The starting design was a 69-residue minibinder with two helices, and it had no well-defined predicted position on its target, a DUF2867 domain-containing protein from Betaproteobacteria.

Target sequence: MSVQPDFSAIPLLVEASSCYPWQDCRSQPLPPGAPVADSASLLRVFSTAMPPWARALMRLRDLLVAPLGLKTAPAASASAEPFRVGQQLGVFRILHLGERDAVLGEDDRHLDFRLVLQWRPGRLQVSTLVRTHNLLGRTYLAAVTPFHHLIVAASIKRMAEALERG

Starting binder sequence: PSPELRRLAERAFREFERENRRQFREFERRREERGDGDDEDDAEDAIKFGRRILRMAARVLLIADLLDN

Co-folded model of the target and the binder:
């Protein structure tokens, strides 16, 4: 079931529904006593949430798409706090840091994407927004869509578990 | 880009999309038979599935690169 996220507090996403035709919005329940998370906590747990098999897929993707000009993870990517807008986290760049929201993303000549992490009372929300510019972007998105669903489903659970510990 | 190349690209993309969906259902079926929590086996199967998908996509990616350049 998709839950409609609220992007009204994120100025760069106010018109997201008309600008990003491909969207995957997910919600993971949090127990009533879970600590309130700020944007730094969201990014911290996000940076460690990816399962090992998902990391293997990202390495395979990088090896195969680099000749086609798609952006790949920097070889020496470091995620050091404090997090700052403009900072690179793998293939993601921090675009927005709100009180309970963080936005990551990149634009390239084939597609643009945004990853939105939001804490709300009782739930963690992770939304992915994509727009493609050409057939290569459409083909790439189609190829990775099934894996995206698996990776996000696993990652959001791991993030929720980590946020419960505070 | 020529209308013929565009039609070829769209046909190739639809064929890839159909086969991608079929291969993903098979990947999911194998995961369900193994059950949750075996990360090493999931990684191995994901890599095999990824290789199959990328081999199937190669023709479409090449044609798309020609159209987009």

Binding was never measured, and every structure and effect described here was computed. Each candidate was made from the running best, initially the starting design, and compared with it. Substituted positions always belong to the binder.

The first candidate combined F to Y at position 24, A to K at position 64 and D to Y at position 68, and computed binding went down. Neither it nor its parent could be placed reliably on the target, so contacts offered no explanation.

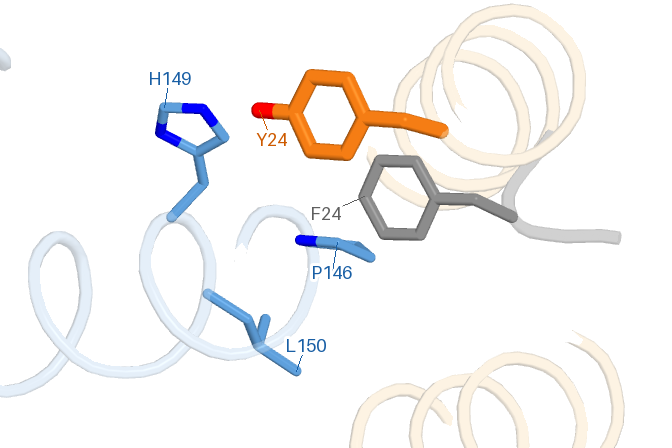
F to Y at position 24 with target P146, H149 and L150; close-ups show the old side chain in gray, the new in orange and target residues in blue. In every panel, a dashed line is a polar contact in that particular model; only those that persist from model to model count as bonds in the text.

On its own, F to Y at position 24 was predicted to be tolerated, with no real gain, and the starting design stayed. The previous loss therefore probably involved position 64 or 68, although the binder's placement remained uncertain.

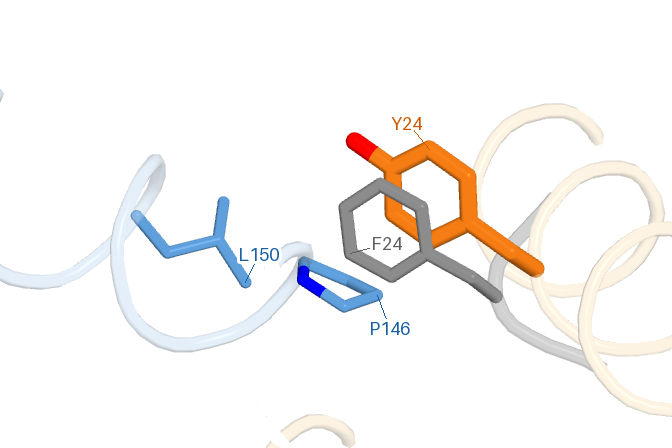
F to Y at position 24 with target P146 and L150.

D to F at position 42, in the second helix, was predicted to improve binding. The binder now took a definite position, with F42 lying against target W53 and L150. Exchanging a carboxylate for an aromatic ring plausibly gave this nonpolar patch a partner that was easier to bury. This candidate became the running best.

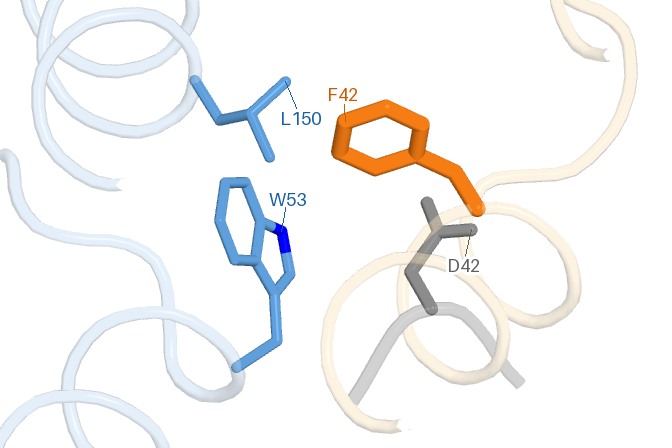
D to F at position 42 with target W53 and L150.

F to Q at position 27, A to Y at position 57 and A to G at position 64 were together predicted to be severely damaging. Binder F27 had rested on target L150, A57 had grazed target A143, and A64 had fitted against target L135 and L136. No dependable arrangement survived. Lost nonpolar surface, crowding by tyrosine or a helix loosened by glycine could each have contributed.

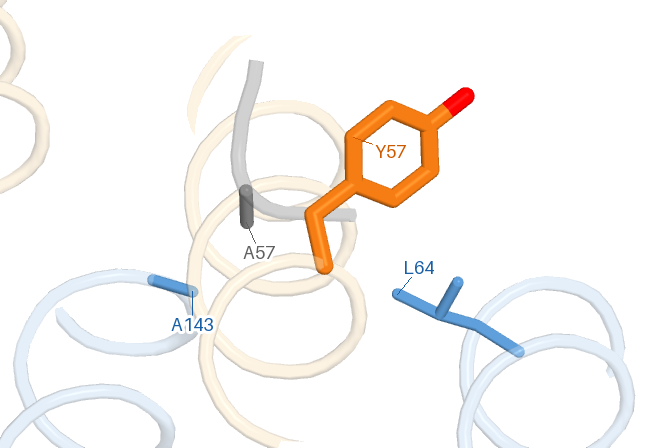
A to Y at position 57, overlaid on the earlier complex, with target L64 and A143.

With F to W at position 13, computed binding fell steeply. The phenylalanine, in the first helix, had nestled among target L135, R138, T139 and A142, whereas the variant had no settled placement. Since this was the only substitution, the likely reading was that tryptophan's double ring was too large for that site.

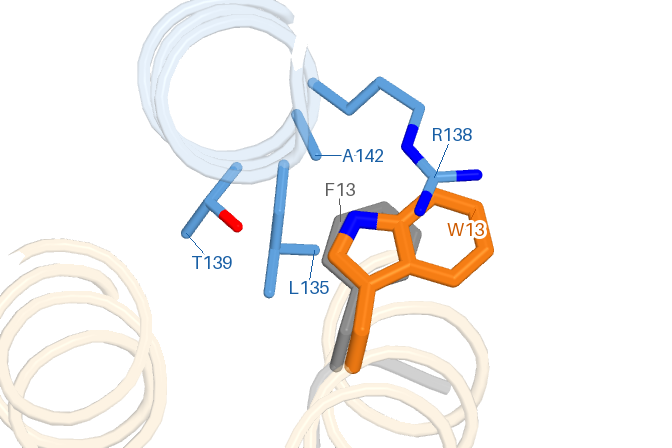
F to W at position 13 with target L135, R138, T139 and A142.

For N to L at position 20, L to W at position 61 and A to V at position 64, the predicted effect was strongly negative. Binder N20 had hydrogen-bonded to the backbone of target A142, and L61 had lain against target L64, L68 and T139. The new complex was too uncertain to interpret, but enlarging two side chains that were already in contact, at positions 61 and 64, may have pushed the second helix away.

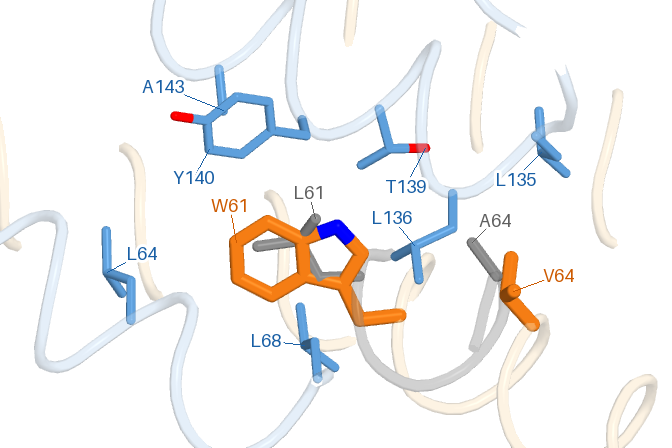
L to W at position 61 and A to V at position 64 with target L64, L68, L135, L136 and T139.

A to W at position 57, A to G at position 64 and D to E at position 68 were predicted to weaken binding greatly. Binder D68 had touched target N134 and hydrogen-bonded to the backbone of target L135 and L136, at the start of a helix, where exposed amides suit a carboxylate. The variant lacked a clear position. Glutamate may have overreached, though a large ring at 57 and glycine at 64 had also accompanied an earlier steep loss.

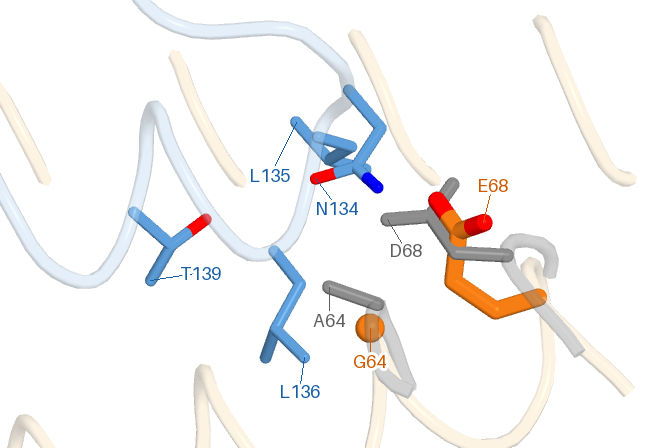
D to E at position 68 and A to G at position 64, overlaid on the earlier complex, with target N134, L135, L136 and T139.

F to L at position 16 sent computed binding sharply down. The ring had covered target A142 and A143, and with leucine the binder could no longer be located with confidence. Alanines present a low, shallow surface, which a broad ring probably covered better than a smaller, branched side chain.

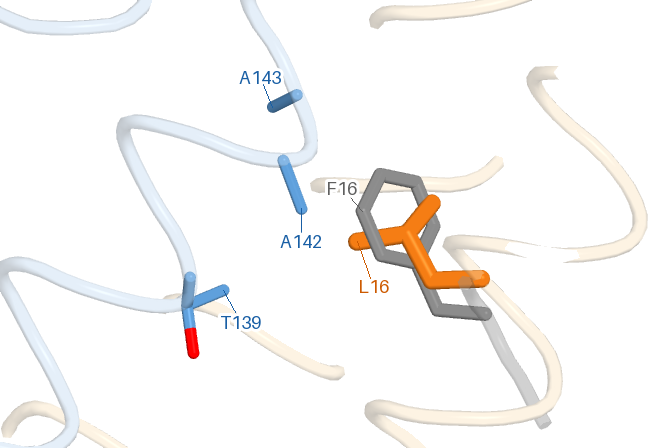
F to L at position 16 with target T139, A142 and A143.

F to H at position 13, A to V at position 46 and R to K at position 52 were predicted to be advantageous. H13 stayed against target L135, R138 and T139, giving up A142 but adding a hydrogen bond to T139. Where A46 had only brushed target W53 and L57, valine pressed against both and reached target L150, which binder F42 relinquished. Position 52 made no lasting contact before or after, while binder N20 gained target P146. Fuller packing or the new hydrogen bond could have explained the gain, and all three substitutions were carried forward.

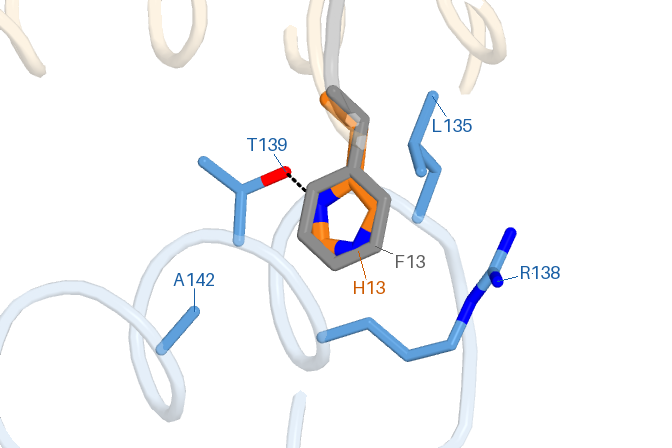
F to H at position 13 with target L135, R138, T139 and A142.

E to S at position 10, H to E at position 13 and L to I at position 67 were predicted to impair binding severely. Serine lost the salt bridge from binder E10 to target R138. E13 formed its own bridge to that arginine but abandoned target T139, and I67 kept only a faint version of leucine's contact with target L135. Binder L61 also left target Y140. Relocating the charge pair apparently did not make up for these losses.

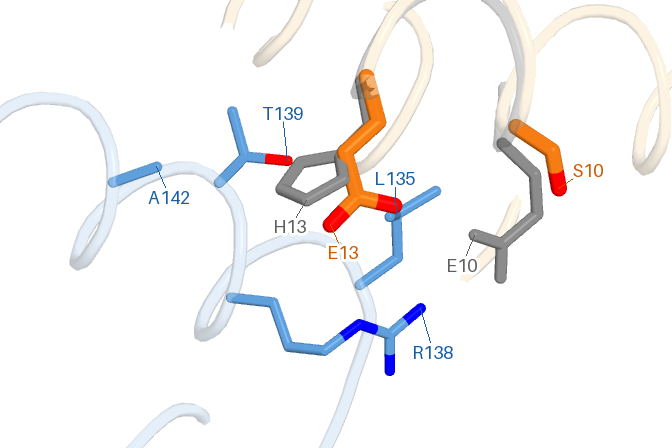
H to E at position 13 and E to S at position 10 with target L135, R138, T139 and A142.

After F to W at position 16, I to S at position 47 and V to K at position 60, computed binding dropped far below the running best. Binder F16 had covered target T139, A142 and A143, I47 had met target A56, and V60 had met target T139. The variant found no reliable fit, perhaps because one packed side chain grew while two others became polar or charged.

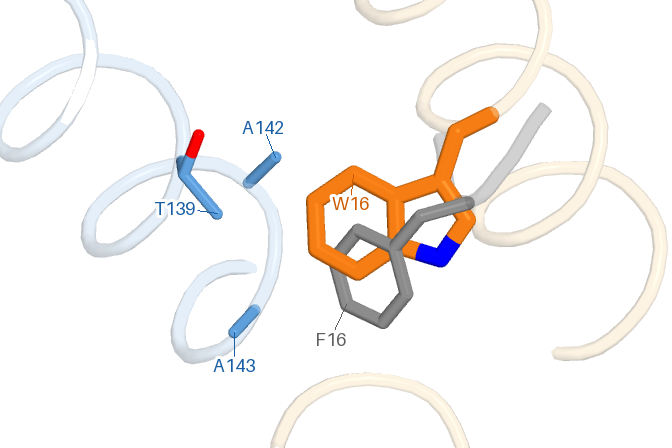
F to W at position 16 with target T139, A142 and A143.

E to D at position 10 had a negative predicted effect. The salt bridge to target R138 gave way to glancing contact with target L135 and R138, and binder N20, F24 and L67 lost target P146, H149 and L135, respectively. The charge was unchanged, so aspartate, one methylene shorter, seemed to lack the necessary reach.

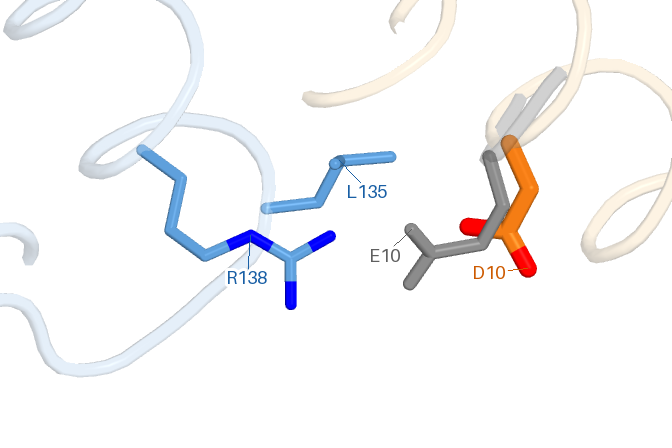
E to D at position 10 with target L135 and R138.

E to K at position 17, F to I at position 24 and D to E at position 65 were predicted to weaken binding. Position 17 skimmed target A142 either way. F24 had spanned target P146, H149 and L150, but isoleucine retained only P146, and E65 kept target L136 while losing target L68. Binder L61 gained target L136, but N20 and F27 each lost packing. Reduced coverage of the target was a plausible cause.

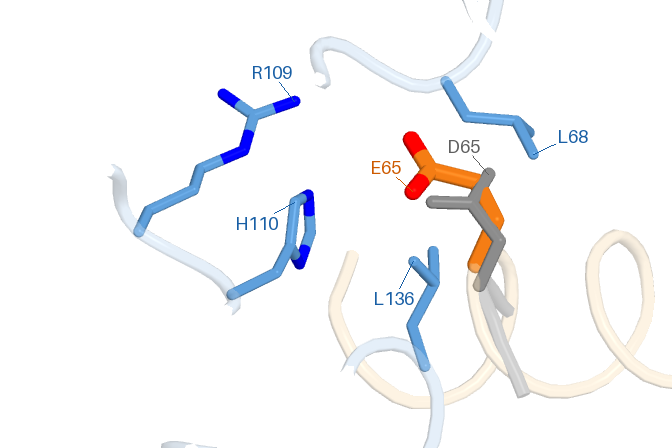
D to E at position 65 with target L68, R109, H110 and L136.

F to Y at position 24, V to L at position 60 and L to E at position 61 were predicted to be highly damaging, and the binder's placement became uncertain. L61 had sat among target L64, L68, T139 and Y140, a largely nonpolar setting where burying a carboxylate would be costly. That made glutamate the leading suspect, although neither of the other substitutions was tested alone in this background.

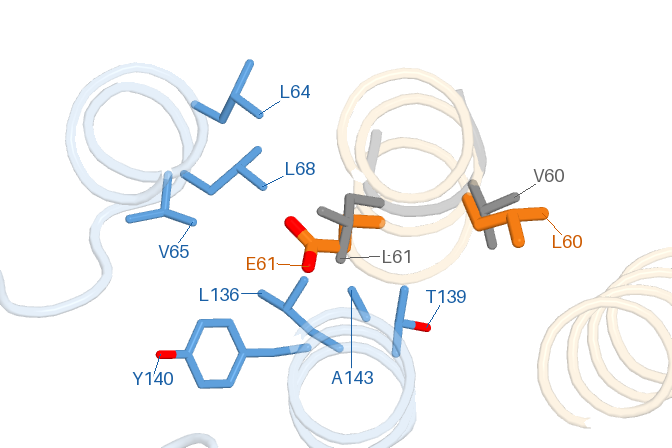
L to E at position 61 and V to L at position 60 with target L64, L68, L136, T139 and Y140.

With N to V at position 20, G to A at position 50 and R to L at position 51, computed binding went up. V20 gave up the hydrogen bond to target A142 but stayed against target P146. A50 turned a slight touch on target F147 into proper packing, whereas L51 lost arginine's marginal contact with target L60. Elsewhere, binder V46 gained target F147 and E17 gained target A142, while H13 and L61 shed some packing. A better nonpolar fit, and a helix steadied by alanine, may both have helped. This became the running best.

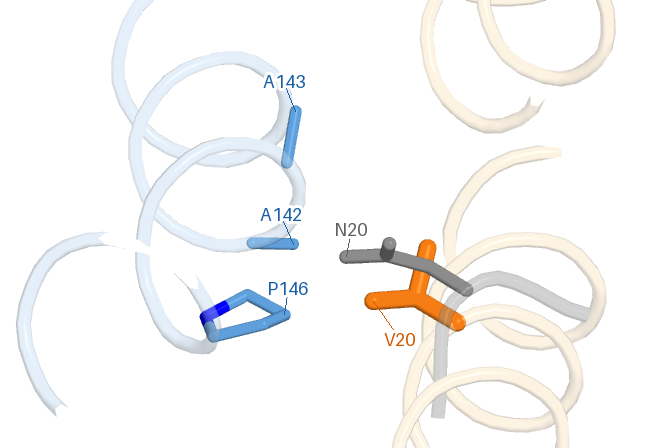
N to V at position 20 with target A142, A143 and P146.

H to F at position 13, L to A at position 54 and A to S at position 57 were predicted to strengthen binding and were kept. The restored phenylalanine traded the hydrogen bond for packing across target L135, R138, T139 and A142. A54 largely withdrew from target L64, and position 57 remained without steady contact. Binder I47 and L51 gained target A56 and L60, respectively, although E17, F24 and F27 lost contacts and binder R14 approached the like-charged target R138. These mixed changes did not single out a cause, and histidine and phenylalanine were never compared in isolation.

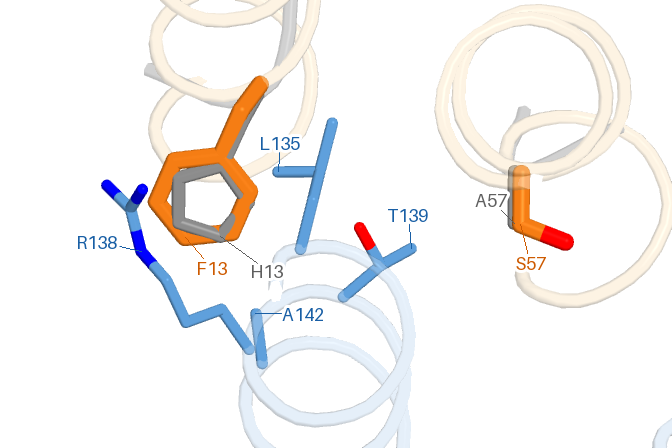
H to F at position 13 and A to S at position 57 with target L135, R138, T139 and A142.

That candidate was the best overall, with a confidently modelled interface and computed binding far above that of the starting design.

Final binder sequence: PSPELRRLAERAFREFEREVRRQFREFERRREERGDGDDEDFAEDVIKFALKIARMSARVLLIADLLDN

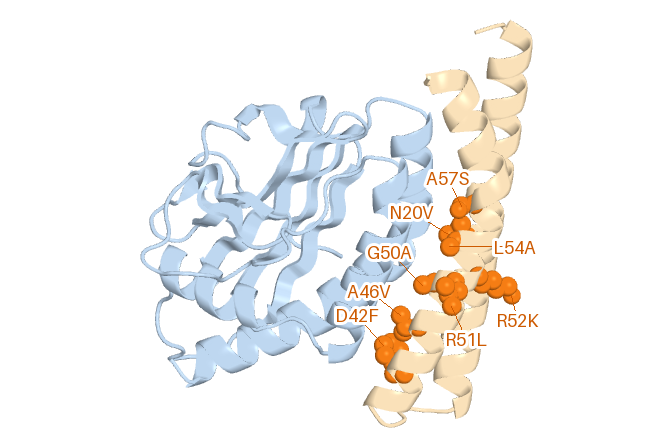
The final complex, with the target in pale blue, the binder in pale orange and side chains that differ from the start as orange spheres.

The predictions favored a mostly nonpolar binding face with polar contacts at its edge. On the binder's first helix, that meant a glutamate at position 10 long enough to reach target R138, a single ring at 13, phenylalanine at 16 over target A142 and A143, and V20 and F24 against target P146. On the second helix, an aromatic ring at 42 against target W53 was the one gain shown in isolation. Binder V46, I47, F49, A50, L51 and I53 covered the surface around target L57, L60 and F147. Further along, nonpolar V60 and L61 met target T139, a small A64 fitted against target L135 and L136, and D68 hydrogen-bonded to the target backbone.

The predictions most clearly disfavored tryptophan at 13, leucine at 16 and aspartate at 10. Less directly, because the substitutions came in groups, they argued against large rings at 57, charges at 60 or 61, and replacing the alanine at 64.